Designing an antibody against a TetR family protein from Microbacterium lacticum

The target was the TetR family transcriptional regulator C-terminal domain-containing protein of Microbacterium lacticum: MRSKRVVQLYSTLLAASLEAGNDVGRQYFFSDRFARLRARITADFELEQQAGRMRADVPAAHIAALLIAASDGLQIQWLLEPSVGLETTLRTFATLLAPPS

The starting antibody Fv, with its heavy chain (HC) and light chain (LC) each numbered sequentially: VH: EVKLLESGGGLVKPGGSLKLSCTASGIKLRRYYLSWVRQIPEKRLEWVASITNIGKTHYPDSVAGRFTISRDNVRNILYLQMSSLRSEDTALYYCARGNALEYWGQGTLVTVSS VL: DIVMTQAAFSNPVTLGTSASISCRSTKSLQTEYGVNLLYWYLQKPGQSPQLLIYQGTKRASGVPNRFSSSGSGTDFTLRISRVEAEDVGVYYCAQNNFKTFTFGGGTKLEIK

This is the structural model for those sequences.
Amino acid sequence: MRSKRVVQLYSTLLAASLEAGNDVGRQYFFSDRFARLRARITADFELEQQAGRMRADVPAAHIAALLIAASDGLQIQWLLEPSVGLETTLRTFATLLAPPS
Amino acid sequence: EVKLLESGGGLVKPGGSLKLSCTASGIKLRRYYLSWVRQIPEKRLEWVASITNIGKTHYPDSVAGRFTISRDNVRNILYLQMSSLRSEDTALYYCARGNALEYWGQGTLVTVSS
Amino acid sequence: DIVMTQAAFSNPVTLGTSASISCRSTKSLQTEYGVNLLYWYLQKPGQSPQLLIYQGTKRASGVPNRFSSSGSGTDFTLRISRVEAEDVGVYYCAQNNFKTFTFGGGTKLEIK
């Protein structure tokens, strides 16, 4: 279970890193963090595509980027409305990744 | 170490039937895309059947209605039931695992001859 | 119906030099999302086929980086730099559109 305080801090720091004319070091930290996370998730998804468990007609890197975006965006929604089902919504997203019929 | 082993090949007359098996060690076949591919000696490869991780099957027109792919996930075995066999079905039959066919067995020879 | 075409033989190559093998399809193998559903296999003498390249350009586990694939849509090339004696065999391209799987006729790599 994630702490609301941790999610709040993360979202605040990310938003601050995007402001024009602000700390370039913080912008590089978040940019580098996202790149490493995308690369790791992409590699895992390529294995799932090879196995035939995940759709292989789309780039694994796009699926990884979309997963990260959905997770971060759902955390923001959860901060504003705690009844938003983060885990259940991400499971729904996972069903959309099944191999095409 | 993943190993696939085909068996059940042999000599059969035209119009006959044969059931091939593919056993696997070092991996469970459950939830994998699985295929049968055949090869006439020293000639091209020809795909003949696939079964998805959820059990959906696909066949080329050349064998549709005559061949049935199935699996037993408990026994960890892939099958190919062949019926109405023709001389052009003579080939070495491989089983292969995955969307990219990343693992292949060594093949079992099926000979269809009068 | 998708047809995959390869020449039956490559030009013979000297060990340590580069070889190229061409593959052409009658329909684009590129999905609307940009993935090329193109695969390369090597069948060494007396052995089963082995996967070299998947999804157009990605090397399978354990495949040396001297194997590379390029191209998009309908025209693809497998390149082997610094050819070794163990590279002898028949190279197949293939497509998998999740309904059918189609192999080319194979290209035999020959050493001078």

Every structure and every effect on binding described here came from computation, not experiment.

Candidate 1. With HC G98L and LC Y33F in the binder, predicted affinity fell. In the parent, HC Gly98 in CDR-H3 grazed target Gln50, while LC Tyr33 in CDR-L1 rested against target Asp57 and Val58. The candidate could not be placed reliably on the target. Leucine may have needed more room than glycine left, though the lost tyrosine hydroxyl could also have mattered.

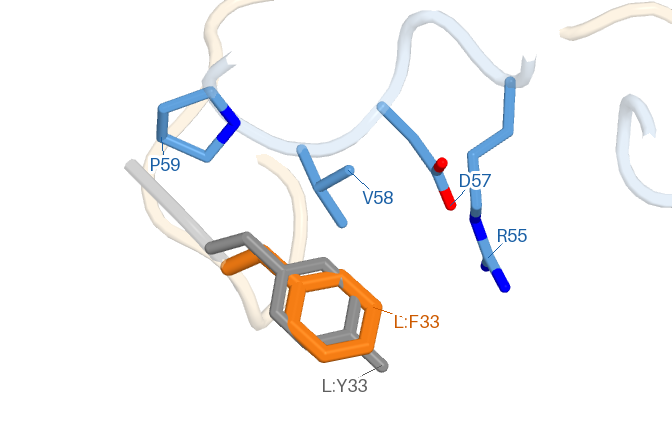
LC Y33F near target Arg55, Asp57, Val58 and Pro59, with the old side chain gray, the new one orange and the target's residues blue. Dashes in these pictures mark polar contacts in a single prediction; the description keeps to bonds found in a majority of the models.

Candidate 2. The modelled interface for HC R31P with HC G98L was likely worse than the parent's. HC Arg31 in CDR-H1 had lain against target Arg53, and proline offered a much shorter side chain and a stiffer backbone. Again no dependable pose emerged. Since G98L was also present, the cost of the proline was unclear.

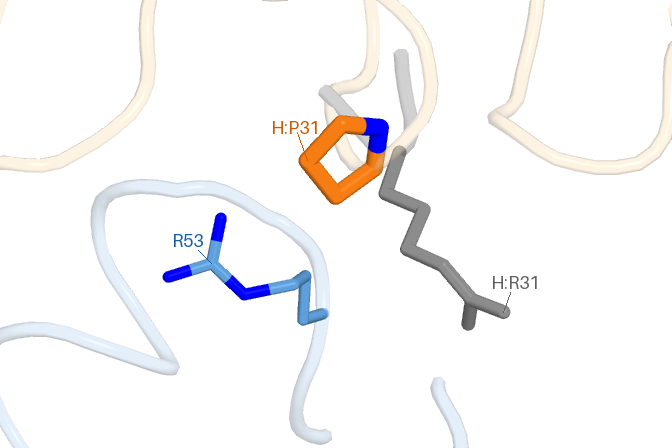
HC R31P beside target Arg53, with the candidate superimposed on the parent's pose.

Candidate 3. The HC G98L and LC Y54F replacements reduced predicted affinity. LC Tyr54, a framework residue, had leaned on target Gln50, and phenylalanine kept its ring without the hydroxyl. The binding position became uncertain here too. Three different companions had now given the same result with G98L, making the leucine the likely common cause.

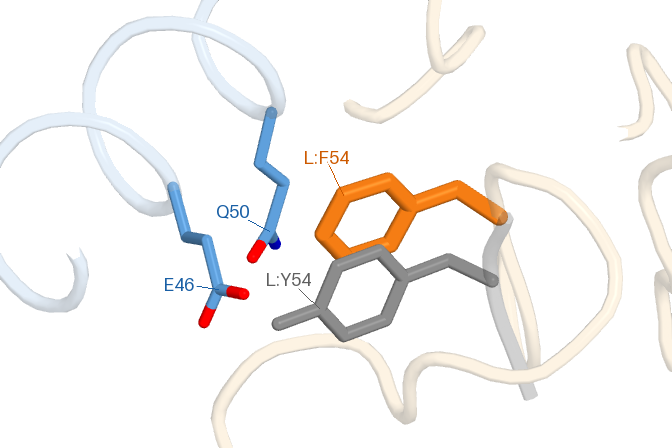
LC Y54F with target Glu46 and Gln50.

Candidate 4. When HC G98N and HC E102H went in together, expected affinity dropped. Both CDR-H3 residues had been at the fringe of a target helix, Gly98 brushing Gln50 and Glu102 brushing Gln50 and Ala51. The pair added bulk at one site and removed a negative charge at the other. Without a trustworthy pose, the two effects could not be separated.

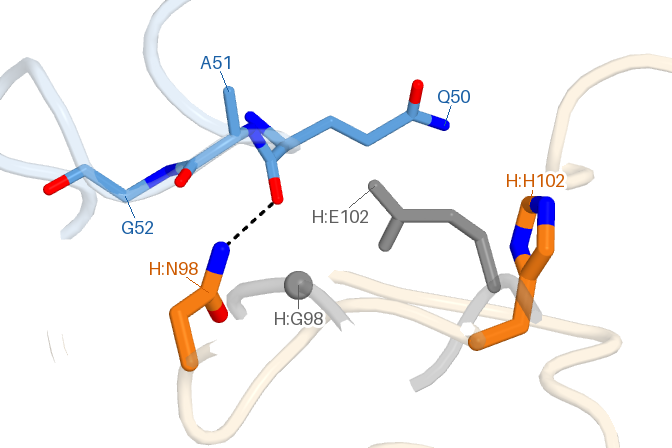
HC G98N and HC E102H near target Gln50, Ala51 and Gly52.

Candidate 5. For HC Y33L, the computed interface was likely better than the parent's. This CDR-H1 position made a backbone-to-backbone hydrogen bond with target Ala51 both before and after, a bond that needs no particular side chain. The new contact appeared elsewhere, with HC Glu102 settling against target Gln50. Perhaps the smaller leucine let the neighboring loops fit more closely. This candidate became the parent.

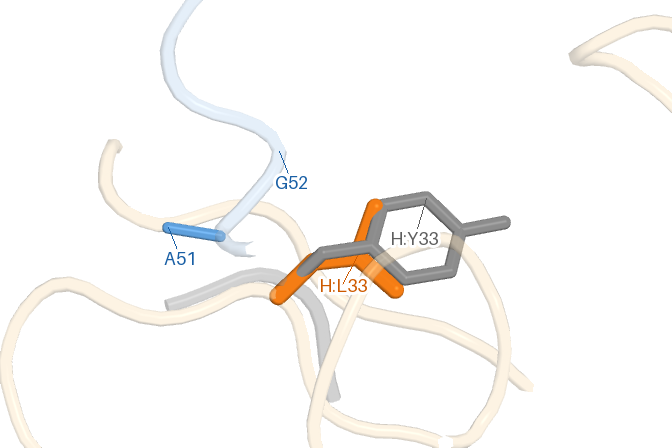
HC Y33L near target Ala51 and Gly52, with the earlier binder superimposed on the candidate's pose.

Candidate 6. The HC G98S and LC T31M replacements sharply reduced predicted affinity. LC Thr31 in CDR-L1 had nestled against target Asp57 and hydrogen-bonded to its backbone. Methionine has no hydroxyl for such a bond, and serine put a side chain where HC Gly98 had only skimmed target Gln50. Either could explain why no convincing complex was found.

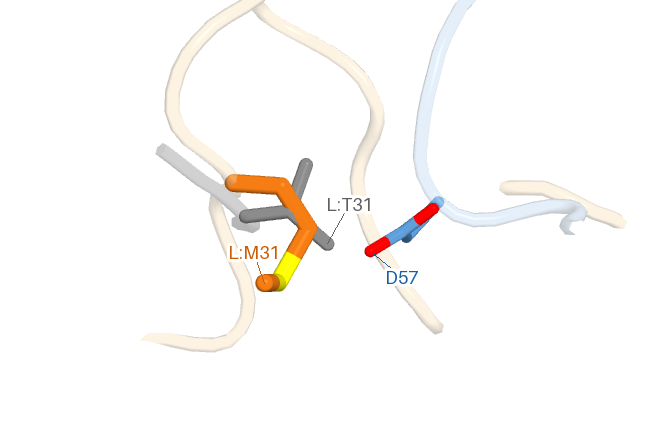
LC T31M beside target Asp57.

Candidate 7. With HC N53Q and LC V35N, modelled affinity fell steeply. HC Asn53 in CDR-H2 had only just reached target Gly52 and Arg53, whereas LC Val35 in CDR-L1 sat against the target loop at Asp57, Val58 and Pro59. The candidate had no reliable pose. A polar amide was plausibly a poor match for that valine and proline surface, although neither replacement was tried alone.

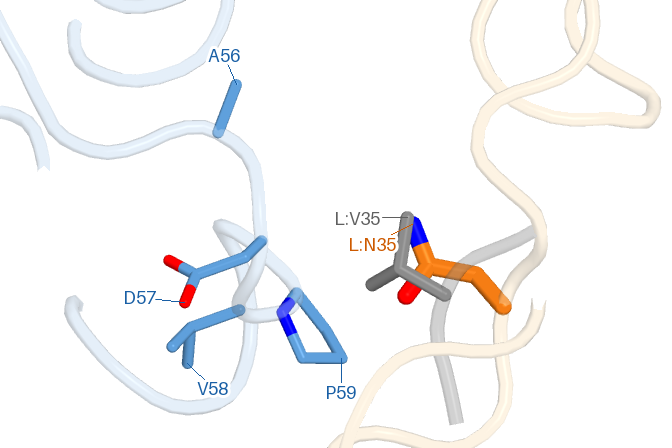
LC V35N near target Ala56, Asp57, Val58 and Pro59, with the candidate superimposed on the parent's pose.

Candidate 8. The predicted interface for HC Y32H was about equal to the parent's. Histidine rested on target Ala51 just as tyrosine had, suggesting that either flat ring could cover this small side chain from CDR-H1. The parent kept its tyrosine.

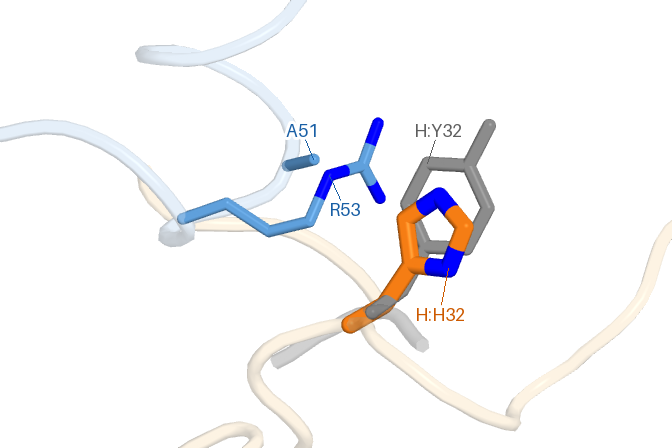
HC Y32H with target Ala51 and Arg53.

Candidate 9. The HC G98T replacement greatly reduced expected affinity. Glycine's faint contact with target Gln50 gave way to a complex that could not be modelled with confidence. This time no second replacement shared the blame. Glycine probably mattered because it took up so little space, or because it allowed a CDR-H3 backbone shape that other residues resist.

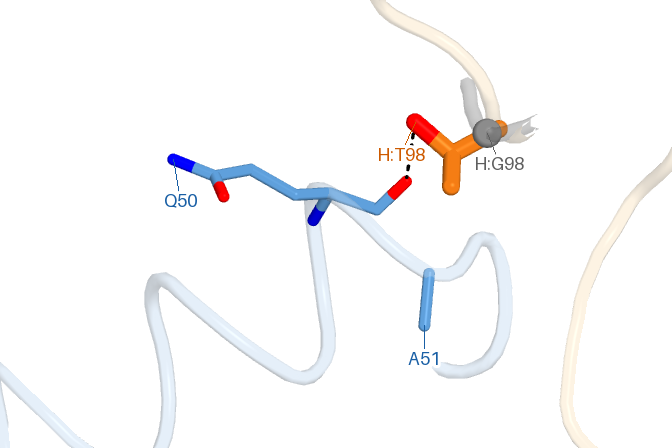
HC G98T near target Gln50 and Ala51.

Candidate 10. When HC N99T was combined with LC T31I, predicted affinity plunged. HC Asn99 in CDR-H3 had lain against target Gln50 and shared a backbone-to-backbone hydrogen bond with it. LC Thr31 had bonded to the backbone of target Asp57, which isoleucine's side chain cannot do. No stable placement was found, possibly because both anchors were disturbed at once.

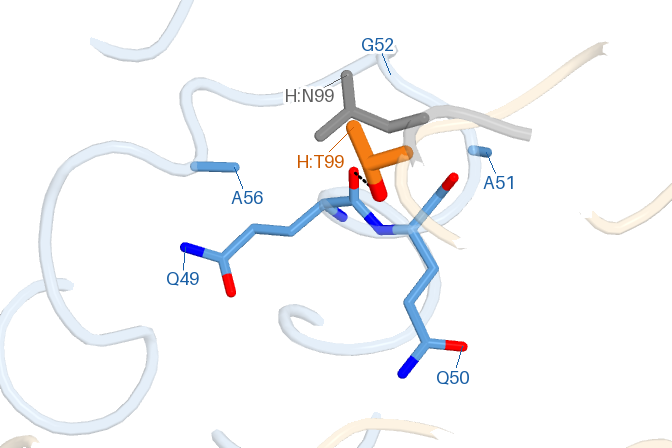
HC N99T among target Gln49, Gln50, Ala51, Gly52 and Ala56.

Candidate 11. For HC N53Y with LC F98Y, the computed interface was likely far better than the parent's. HC Tyr53 pressed against target Arg53, which asparagine had hardly reached, and aromatic rings often pair well with arginine. In CDR-L3, LC Phe98 had rested on target Ala56 and Asp57. Tyrosine, with its added hydroxyl, hydrogen-bonded to the Ala56 backbone and lay against target Pro100. LC Leu37 also gained contact with target Asp57. Both replacements were carried into the new parent.

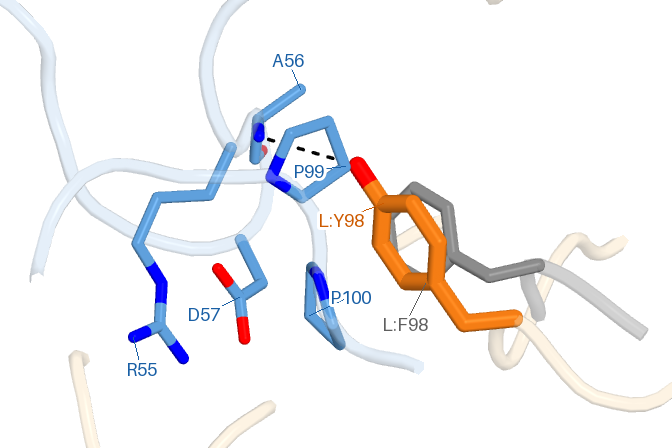
LC F98Y with target Arg55, Ala56, Asp57, Pro99 and Pro100.

Candidate 12. The HC Y53L and LC Y33E replacements lowered predicted affinity. HC Leu53 still touched target Arg53, but without an aromatic face. LC Glu33 kept tyrosine's contact with target Val58 and lost the one with Asp57, perhaps because the two negative charges repelled. Elsewhere, LC Tyr54 came against target Gln50 and LC Gln55 hydrogen-bonded to target Gln49, apparently without making up the difference.

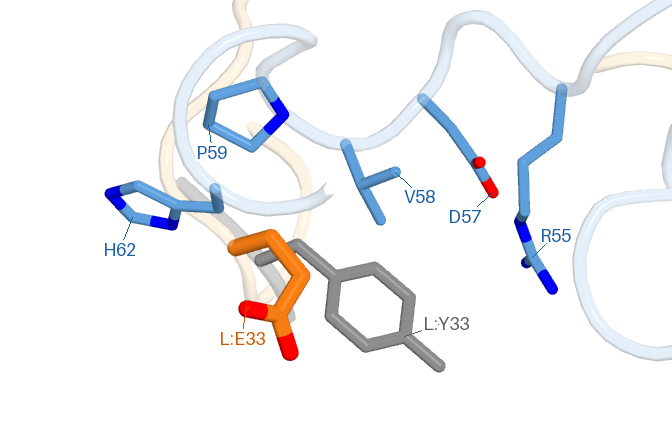
LC Y33E near target Arg55, Asp57, Val58, Pro59 and His62.

Candidate 13. With HC G98A and LC Y33W in the binder, modelled affinity fell a long way. HC Ala98 grazed target Ala51 and Gly52 as well as Gln50, and LC Trp33 covered target Asp57 and Val58 as tyrosine had. LC Tyr54 and LC Gln55 gained the same contacts as in candidate 12. These contacts did not explain the loss. Even a methyl group at HC 98 may have been too much, but the larger tryptophan could not be ruled out.

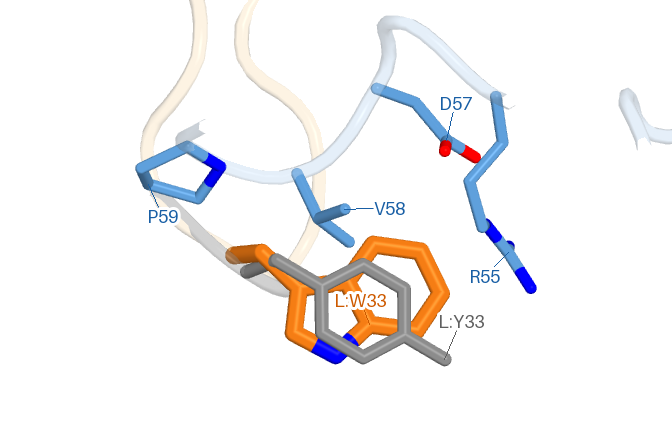
LC Y33W near target Arg55, Asp57, Val58 and Pro59.

Candidate 14. The predicted interface for HC Y53E was likely worse than the parent's. Glutamate might seem a natural partner for target Arg53, yet it only lay against that residue and formed no salt bridge. LC Tyr33 also lost its contact with target Asp57. This single replacement suggested that a broad ring served HC 53 better than an opposite charge.

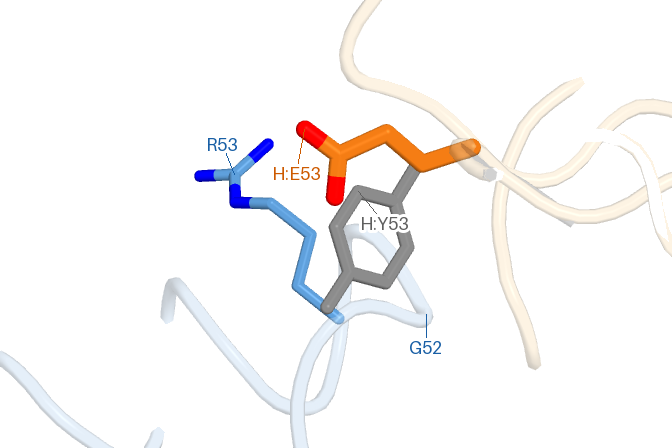
HC Y53E beside target Gly52 and Arg53.

Candidate 15. The LC Y33F and LC Y98F replacements weakened expected binding. Each removed just a hydroxyl. LC Phe33 kept the contacts with target Asp57 and Val58. LC Phe98 touched target Ala56, Asp57 and Pro100 but lost the hydrogen bond to the Ala56 backbone, and LC Leu37 slipped away from Asp57. That missing bond was the likeliest explanation, though the two replacements were not separated.

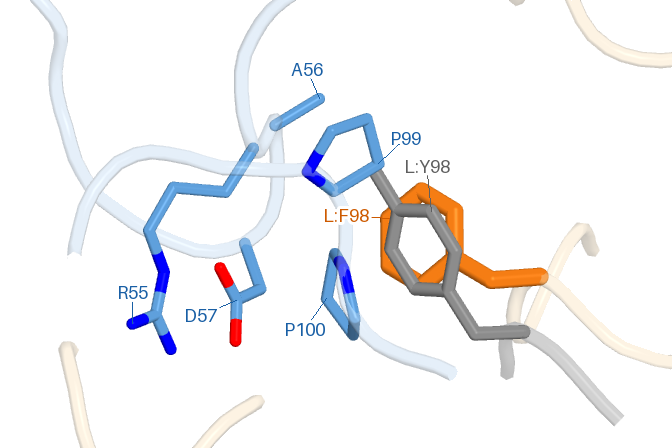
LC Y98F with target Arg55, Ala56, Asp57, Pro99 and Pro100.

Candidate 16. When HC Y32E and HC N99D were introduced, predicted affinity dropped sharply. The parent had a ring on target Ala51 at the first position and a neutral amide against target Gln50 at the second. The candidate put negative charges at both and yielded no credible pose. Burying carboxylates against these uncharged residues may have been too costly.

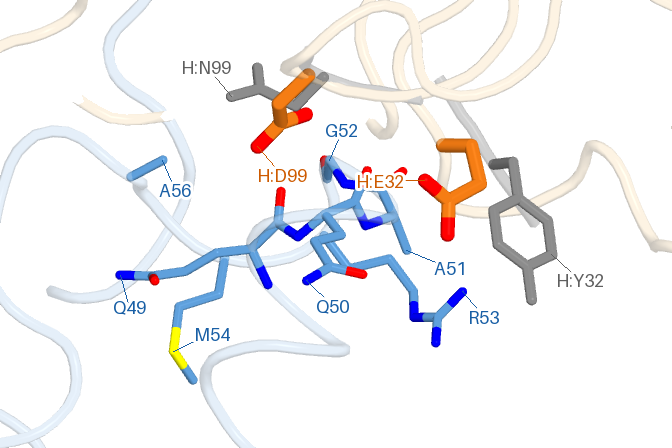
HC N99D and HC Y32E near target Gln49 through Met54 and Ala56, with the candidate superimposed on the parent's pose.

Candidate 17. For HC N99Q with HC A100Y, the modelled interface was likely better than the parent's. HC Gln99 preserved asparagine's backbone hydrogen bond and close contact with target Gln50. HC Ala100 had made no lasting contact, whereas tyrosine reached both target Gln50 and Ala56, plausibly filling unused space. HC Tyr53 gained contact with target Pro99, and HC Glu102 formed a hydrogen bond to target Gln50 while LC Tyr54 lost one. The two replacements were kept as a pair.

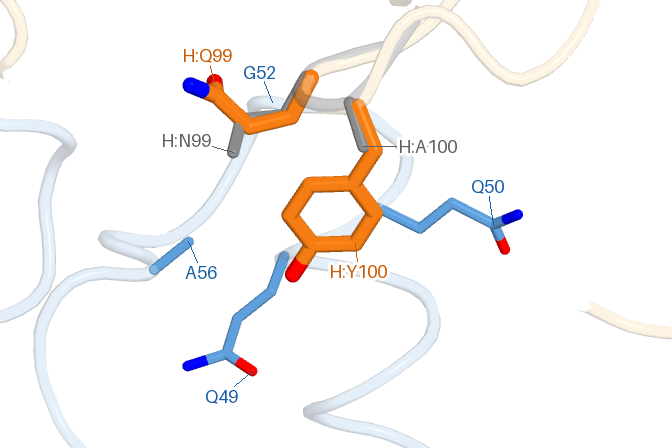
HC N99Q and HC A100Y with target Gln49, Gln50, Gly52 and Ala56.

Candidate 17 was the best design overall, carrying HC Y33L, N53Y, N99Q and A100Y along with LC F98Y. It was predicted to bind far better than the starting antibody, though confidence in its modelled interface was only moderate.

The final sequence: VH: EVKLLESGGGLVKPGGSLKLSCTASGIKLRRYLLSWVRQIPEKRLEWVASITYIGKTHYPDSVAGRFTISRDNVRNILYLQMSSLRSEDTALYYCARGQYLEYWGQGTLVTVSS VL: DIVMTQAAFSNPVTLGTSASISCRSTKSLQTEYGVNLLYWYLQKPGQSPQLLIYQGTKRASGVPNRFSSSGSGTDFTLRISRVEAEDVGVYYCAQNNYKTFTFGGGTKLEIK

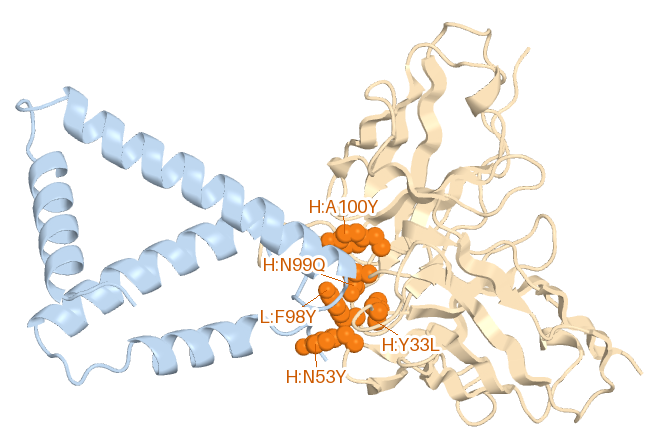
The whole final complex, with the target pale blue, the binder pale orange and the side chains that differ from the start shown as orange spheres.

So what did this target want? At the helix end formed by target Gln50 and Ala51, the predictions favored backbone hydrogen bonds from HC 33 and HC 99, with leucine at the first and a neutral amide at the second. They also favored a ring at HC 32, either tyrosine or histidine, and the design with HC Tyr100 and HC Glu102 gathered around Gln50. Target Arg53 was best matched by tyrosine at HC 53.

Along the target loop from Ala56 to Pro59, the favored designs had hydroxyl-bearing residues that could bond to the backbone, LC Thr31 and LC Tyr98, beside the packing surfaces of LC Tyr33, Val35 and Leu37. The final model also included a salt bridge from LC Lys58 to target Glu46, and hydrogen bonds from HC Arg31 to target Arg53, HC Lys56 to target Ser101 and LC Gln55 to target Ala56, though none of these was tested on its own.

The predictions argued most consistently against replacing HC Gly98, and also disfavored glutamate at HC 53. With less certainty, because the replacements came in pairs, they counted against acidic residues at HC 32, HC 99 or LC 33, a polar residue at LC 35, and losing the hydroxyl at LC 31 or LC 98.